The target is the quinol monooxygenase YgiN from Desulfovibrio.

Target sequence: MDSIKIVAEIKLKPEYRQELFPVLQALVEGSLTETGNNVYDLTENMSLPGHFFVIEEWKSDKAIEEHNETPHFKAFVTAIDVKGVALSITKPKSLF

Starting nanobody, numbered sequentially along its chain: QVQLVESGGGLVQPGGSLRLSCAASGFTFSKKAMSWVRQAPGEGFEWVSSISKGGNTLDGDSAKGRFTTSRDDAKNTLYLQMSNLQPEDTGVYYCATYLIDRSFGLTKSWGQGTQVTVSS

This is the structural model for those sequences.
């Protein structure tokens, strides 16, 4: 079975970090409960505080589509959008 | 074309209640999660709540314990039942949806909003 990898990036101003922490925590906790999810890891760039990567692995494109319609994902997307924070999503392919 | 039209706003006294509606068209409403957003006068936008395609909700701090988000997929309508309204709840309320396309672009669609005014 071929899994699908996603790397998402968000860059938060320091003043938003504390405010958004509950919605980020709900995002991670909710995503880990999805049966289509293999990996969901919210990480921070060690050299650039406030710059986050979400390292993800999903069982299928359908699993990702279902994730996009969860309450924890839509809450996250809405919460960062109203703060003017861009979400960058990359779907990298394993070479080996 | 996605269209979202909010209604049900108005003037209420503190402690009062309102039910907001959002009529949706131009997409398969039953398959999409929705959000409520508000903007107080002179302030930025605030996330209020989100609801999944299956009806499960996640509420922001402003909504917890006072607002209930629901949906009627047969009517393509999103609802926000607001209770115990306070002056701080004054603002324009928008419904929103967010679509991710194959190019990984995030497209947002908001309605024009409905005014809620809480004043004694």
């Amino acid at each position: 079975m071929d899994s699908i990898k996603i790397v998402a990036e968000i860059k938060l101003k320091p003043e938003y970090r504390q405010e958004l922490f509950p919605v980020l925590q709900a995002l991670v906790e909710g995503s880990l409960t999805e049966t289509g999810n293999n990996v969901y890891d919210l990480t921070e760039n060690m050299s650039l505080p406030g710059h986050f990567f979400v390292i993800e692995e999903w069982k299928s494109d359908k699993a990702i589509e279902e994730h996009n319609e969860t309450p924890h994902f839509k809450a996250f997307v809405t919460a960062i959008d109203v703060k003017g924070v861009a979400l960058s999503i990359t779907k990298p392919k394993s070479l080996f | 074309q996605v269209q979202l039209v909010e209604s049900g706003g108005g003037l209420v006294q503190p402690g009062g209640s309102l039910r907001l509606s959002c009529a949706a068209s131009g997409f398969t409403f039953s398959k999409k999660a929705m959000s409520w957003v508000r903007q107080a006068p002179g302030e930025g936008f605030e996330w209020v709540s989100s609801i999944s395609k299956g009806g499960n909700t996640l509420d922001g701090d402003s909504a917890k314990g006072r607002f209930t988000t629901s949906r009627d997929d047969a009517k393509n309508t999103l609802y926000l039942q607001m209770s115990n309204l306070q002056p701080e709840d004054t603002g324009v309320y928008y419904c929103a949806t967010y679509l991710i396309d194959r190019s990984f672009g995030l497209t947002k669609s908001w309605g024009q909003g409905t005014q809620v005014t809480v004043s004694s």

Every structure and binding effect here is a computer prediction, not a measurement.

What do L58A, Y98F and I100F do to the binder's affinity for the target?

They lower predicted affinity sharply, and the variant has no reliable bound structure. In the starting binder, L58 in CDR2 rests against target A26, P71 and A75. In CDR3, Y98 hydrogen-bonds to target D81, and I100 meets target N68 and F73. Shortening the leucine, removing the tyrosine hydroxyl or enlarging the isoleucine could each be costly. The starting design remains the incumbent, the best so far.

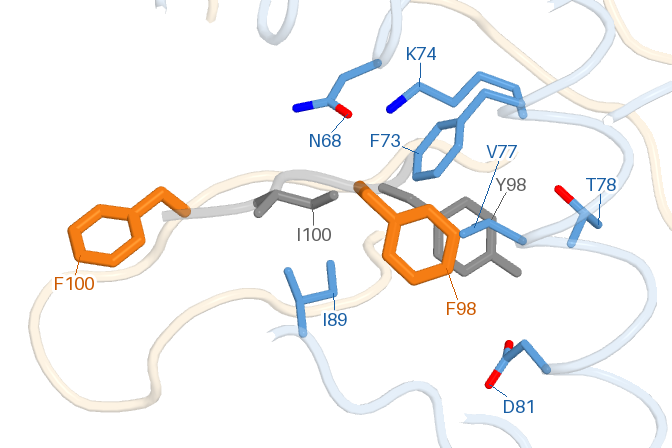
Y98F and I100F overlaid on the earlier pose near target N68, F73 and D81, with old side chains gray, new ones orange and target residues blue. Each close-up shows one of several predicted models, with close polar atoms joined by dashes; the text follows the consensus of the predictions, so the two can differ.

Would you keep the variant with N56T and F104L, or drop it?

Drop it; predicted binding suffers. In CDR2, T56 settles against target P71, which N56 only grazes. In CDR3, L104 touches target I89 and K91, just as the phenylalanine does. These contacts do not explain the decline.

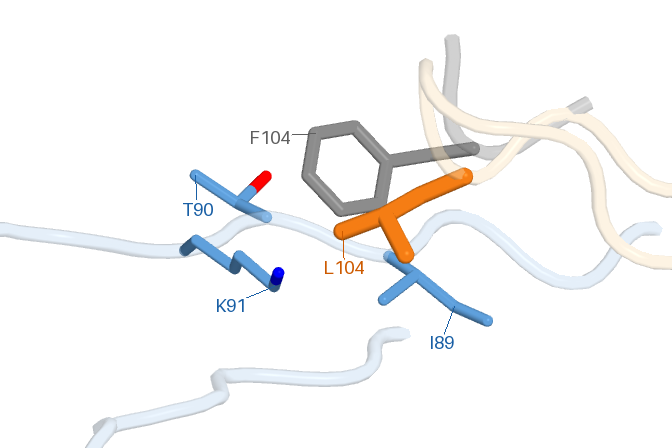
F104L beside target I89, T90 and K91.

Do K32R and L58I compromise recognition of the target?

Yes, modelled recognition is badly compromised, and no convincing complex forms. The binder's K32, in CDR1, makes a salt bridge with target E69, while its L58 covers target A26, P71 and A75. Arginine keeps the charge and isoleucine the hydrophobicity, so altered shape may be the difficulty, though neither substitution is tested alone.

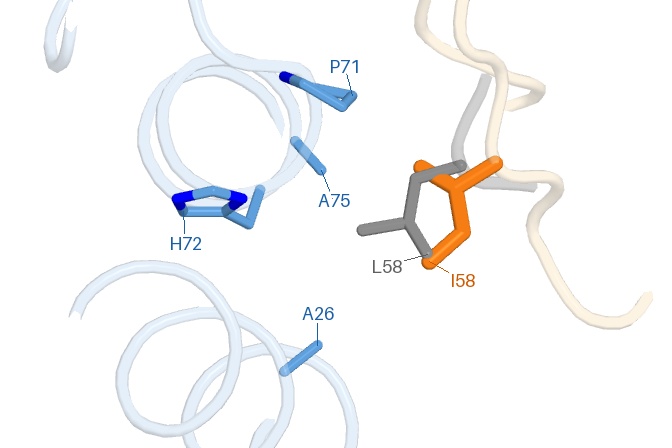
L58I overlaid on the earlier pose, near target A26, P71 and A75.

Do S50D, L58W and Y98H weaken binding?

Yes, predicted binding is far weaker, and the variant cannot be placed with confidence. The small S50 in CDR2 lies against target K74 and A75 and hydrogen-bonds to the latter's backbone, a snug setting that may not accept a carboxylate. Tryptophan adds considerable bulk at binder position 58, and histidine may fall short of tyrosine's reach to target D81.

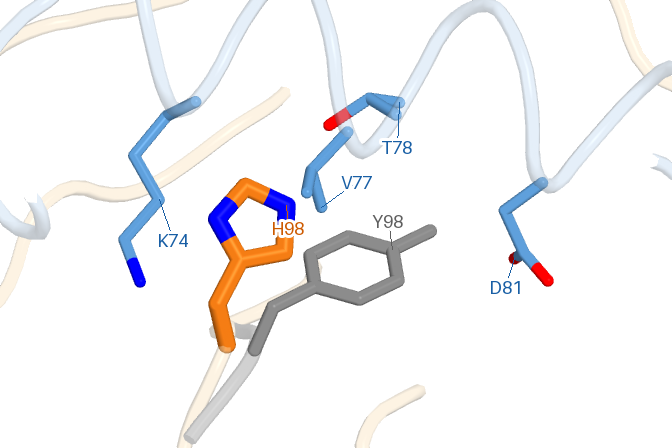
Y98H overlaid on the earlier pose, near target K74, V77, T78 and D81.

What does pairing L58I with F104L do to affinity?

It lowers computed affinity greatly, leaving no dependable pose. The original side chains occupy separate hydrophobic patches, L58 around target P71 and A75, and F104 at target I89 and K91. Reshaping both may loosen the fit, but their shares of the loss are unknown.

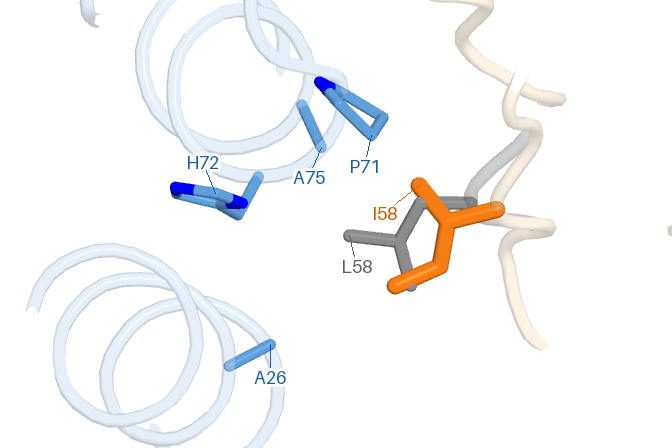
L58I set on the earlier pose, beside target A26, P71, H72 and A75.

Would you keep or drop the variant with K53N and F104L?

Keep it; predicted binding improves, and it becomes the incumbent. In CDR2, N53 retains the lysine's contact with target E69 and adds a hydrogen bond between the two backbones. The binder's L104 now touches target T90 as well as I89 and K91. Since F104L loses with other partners, K53N seems the likelier help, perhaps by letting its loop sit more favorably.

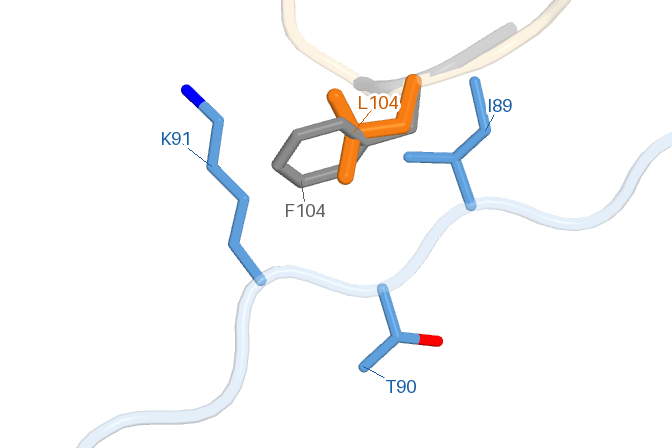
F104L against target I89, T90 and K91.

Do A33Q and Y98I compromise recognition?

Yes, predicted recognition deteriorates severely, with no trustworthy complex to inspect. A33 in CDR1 nestles against target E69 and K74, its backbone hydrogen-bonded to that glutamate, so glutamine may have too little room. Isoleucine at binder position 98 also lacks the hydroxyl that tyrosine offers target D81.

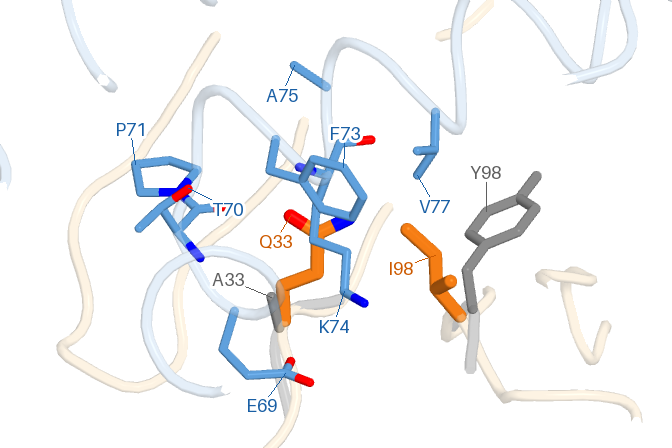
A33Q and Y98I overlaid on the earlier pose, near target E69, K74 and V77.

Do N56T, L58I and L99R weaken binding?

Yes, modelled binding weakens greatly, and the binder's placement becomes uncertain. In the incumbent, N56 brushes target P71, L58 leans on target P71 and A75, and L99 in CDR3 has no lasting target contact. L58I alters the most direct contact, but a change in loop shape from either other substitution is also possible.

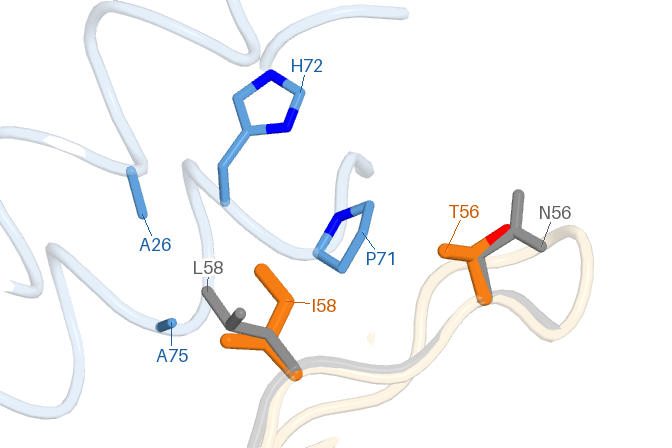
L58I and N56T set on the earlier pose, near target P71, H72 and A75.

What do K32R, L58I and G105T do to affinity?

They raise predicted affinity, and all three join the incumbent. The binder's R32 keeps the salt bridge to target E69 without the lysine's close approach to target K74, which may ease repulsion between positive charges. Its I58 adds target H72 to the contacts with P71 and A75. Position 105 in CDR3 makes no steady contact before or after, though threonine could stiffen the loop.

K32R and L58I fare very poorly together on the starting design. Their effect evidently depends on their company, which now includes N53, L104 and T105.

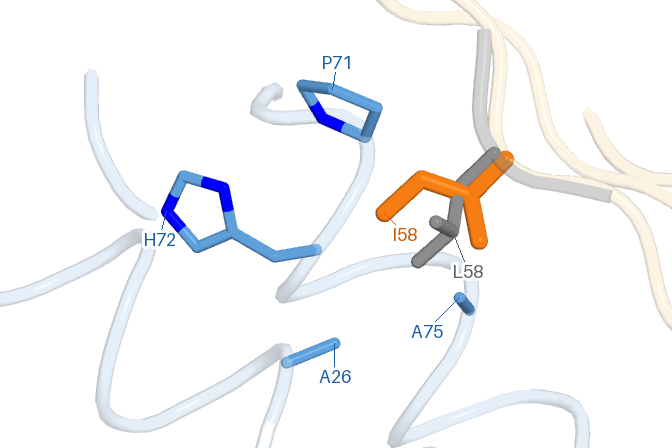
L58I beside target A26, P71, H72 and A75.

Is the variant with S52P and K108R one to keep or to drop?

Drop it; computed binding suffers heavily, and no credible pose emerges. S52 in CDR2 sits against target T70 and P71, where proline's rigid backbone could distort the loop. K108 in CDR3 forms a salt bridge with target D81, and arginine preserves the charge but changes its geometry. Either could be responsible.

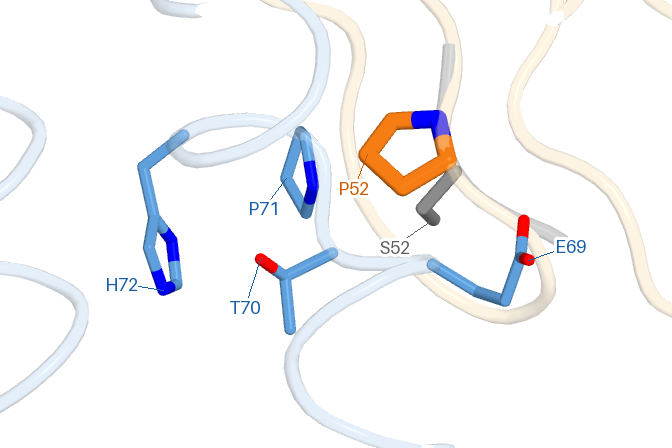
S52P overlaid on the earlier pose, near target T70 and P71.

Do R32H, Y98I and L104Y compromise recognition of the target?

Yes, predicted recognition is much poorer. The binder's H32 hydrogen-bonds to target E69 in place of the salt bridge. Its I98 keeps the backbone bond to target K74 but loses the hydrogen bond to D81 and the contact with T78. Binder Y104 misses target T90, and the unchanged I100 loses its contact with target I89. These losses plausibly add up.

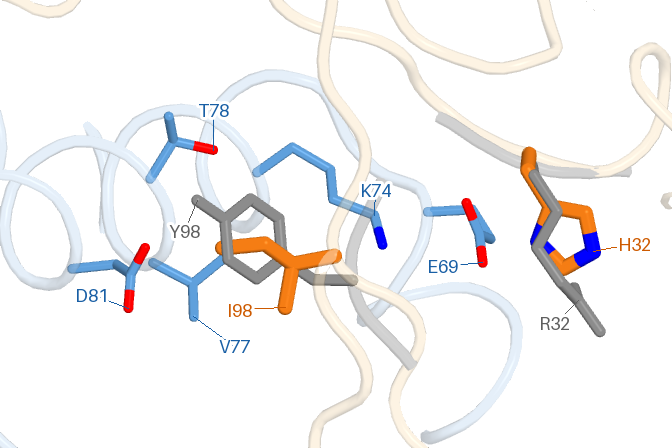
Y98I and R32H with target E69, K74, V77, T78 and D81.

Do N56T and S103D weaken binding?

No, predicted binding looks unaffected, and the incumbent stays. The binder's T56 makes fuller contact with target P71 than asparagine does, while position 103 in CDR3 has no consistent partner as serine or aspartate. An added contact need not bring a gain.

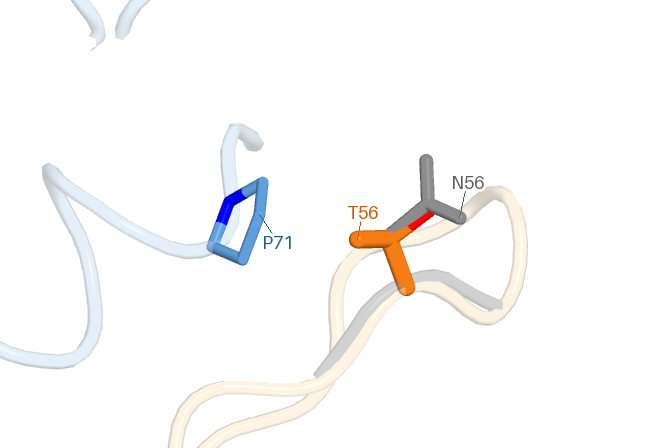
N56T beside target P71.

What do K31V, S52L and N53V do to affinity?

They lower expected affinity steeply, and the complex is too uncertain to read. The incumbent's K31, in CDR1, skims target E69, its N53 touches the same residue, and its S52 meets target T70 and P71. Three hydrophobic replacements may suit this largely polar stretch poorly, and leucine may also crowd it.

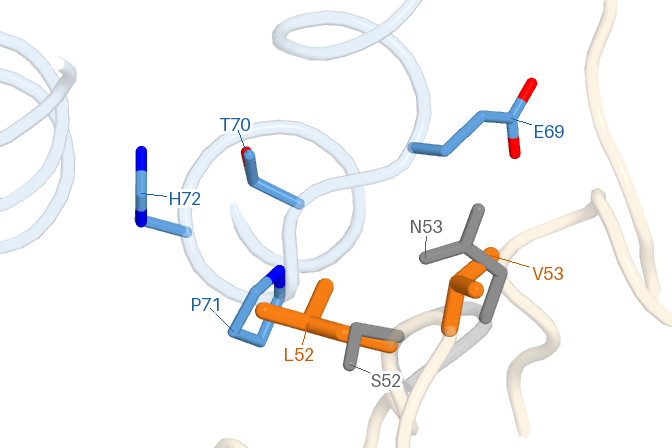
S52L and N53V set on the earlier pose, near target E69, T70 and P71.

Would you keep the variant with S50L and L104N, or drop it?

Drop it; modelled binding is far worse, with no well-defined pose. Leucine is larger than the binder's S50 and has no hydroxyl to bond with the backbone of target A75. Asparagine at binder position 104 offers a polar amide where leucine covers target I89, T90 and K91. Both are plausible mismatches.

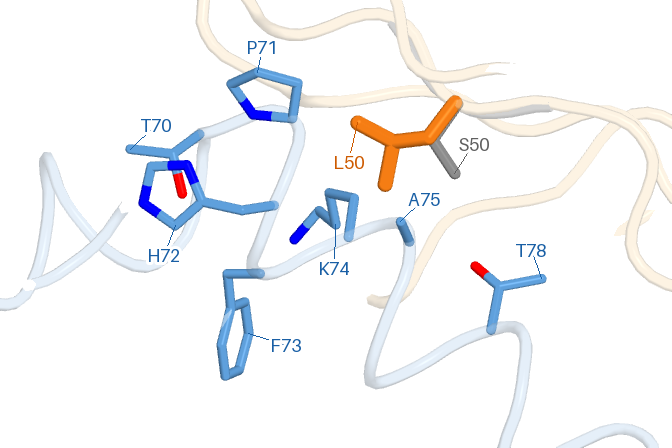
S50L overlaid on the earlier pose, near target K74, A75 and T78.

Do A33L, S52T and I100E compromise recognition?

Yes, computed recognition falls drastically, and the new contacts cannot be established. Binder positions 33 and 52 both gain bulk close to the target's E69 to P71 stretch. The binder's I100 lies against target F73 and I89, hydrophobic neighbors that would probably do little to offset the cost of burying a glutamate.

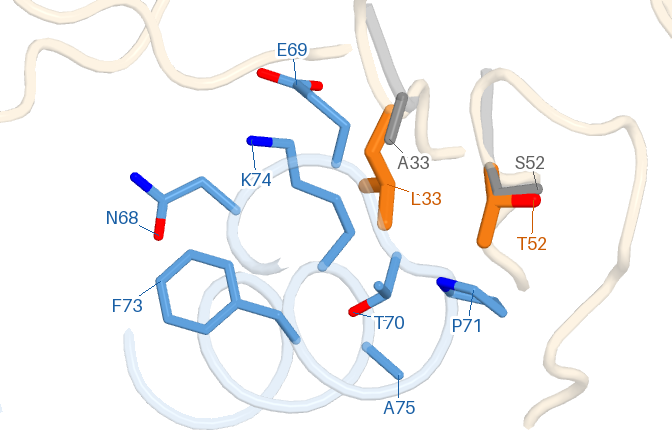
A33L and S52T set on the earlier pose, near target E69, T70, P71 and K74.

Do S52G, L99R and S103D weaken binding?

No, they strengthen predicted binding, and this variant becomes the incumbent. Where serine presses on target T70 and P71, G52 only grazes them and E69. Elsewhere, the binder's Y98 gains packing against target K74. Removing the serine side chain may let the binder settle better, which fits the poor results of variants with proline, leucine or threonine there. Binder positions 99 and 103 have no stable target contact before or after, but could act through loop shape or charge, so glycine cannot take sole credit.

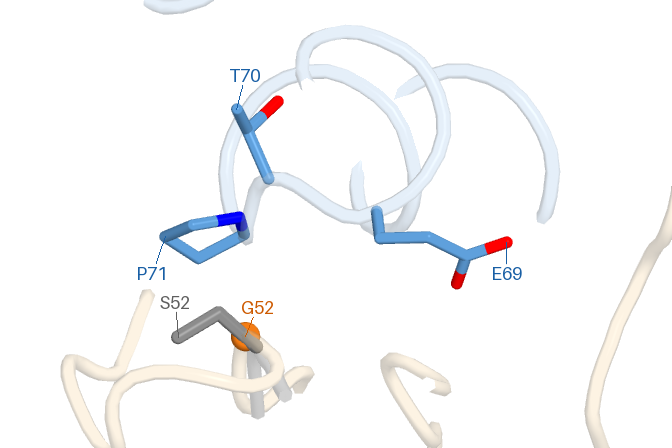
S52G beside target E69, T70 and P71.

What do K31N, A33H and I100F do to affinity?

They lower predicted affinity by a wide margin, and the bound arrangement is doubtful. The binder's K31 has only a glancing contact with target E69. Crowding seems likelier at the other two sites, where rings replace A33, close against target E69 and K74, and I100, against target F73 and I89.

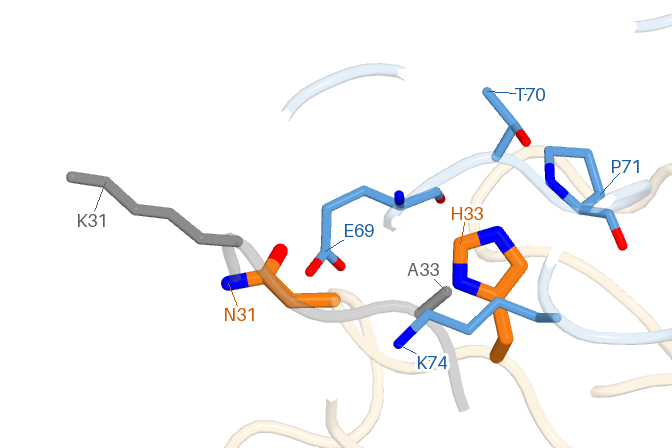
A33H and K31N near target E69, T70, P71 and K74.

Would you keep or drop the variant with S50R, I58T and K108I?

Drop it; expected binding suffers severely, and no reliable complex appears. Arginine may be too large for the space S50 occupies and may be repelled by target K74. Threonine offers less hydrophobic surface to target P71, H72 and A75, and isoleucine cannot form the salt bridge to target D81. Any of these could contribute.

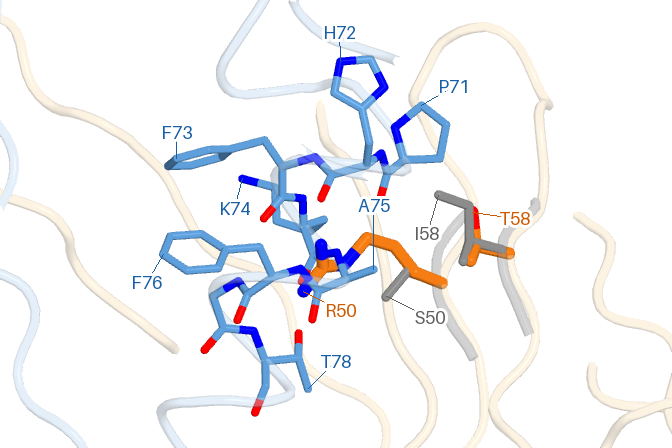
S50R and I58T overlaid on the earlier pose, near target P71, H72, K74 and A75.

Which design comes out best overall?

The last incumbent, carrying K32R, S52G, K53N, L58I, L99R, S103D, F104L and G105T. It is predicted to bind far better than the starting nanobody, and its interface is modelled with confidence.

Its sequence: QVQLVESGGGLVQPGGSLRLSCAASGFTFSKRAMSWVRQAPGEGFEWVSSIGNGGNTIDGDSAKGRFTTSRDDAKNTLYLQMSNLQPEDTGVYYCATYRIDRDLTLTKSWGQGTQVTVSS

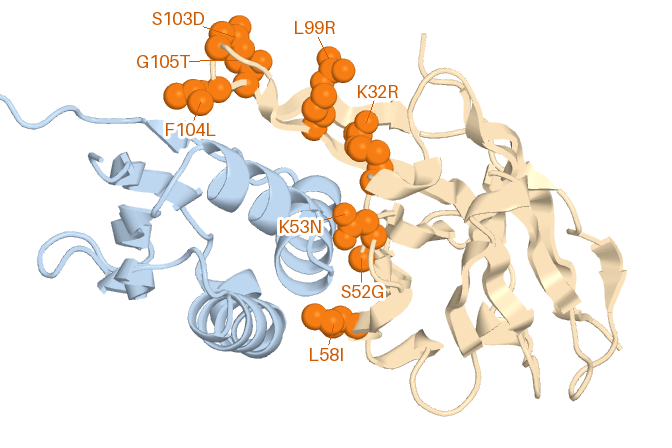
The final complex, with the target pale blue, the binder pale orange and side chains that differ from the start as orange spheres.

What does this target want from a binder?

The predictions favor polar partners for two acidic residues. Target E69 takes a salt bridge from binder R32 and backbone hydrogen bonds from A33 and N53. Target D81 pairs with binder K108 and Y98, and that tyrosine also spans target K74, V77 and T78.

They also favor medium-sized aliphatic side chains on the binder: I58 against target P71, H72 and A75, I100 against F73 and I89, and L104 against I89, T90 and K91. The binder's framework contributes too, with W47 against target V23, A75, T78 and A79, and V37, F45 and W110 around target V82. Those positions are untested, as is binder S35, which hydrogen-bonds to target T78.

Where the chains come close, the favored binder residues are small: alanine at 33, serine at 50 and glycine at 52. The predictions argue against adding bulk there, replacing Y98, or putting polar side chains at 58, 100 or 104. Because every variant combines substitutions, these preferences are inferences, and they may shift with the surrounding sequence.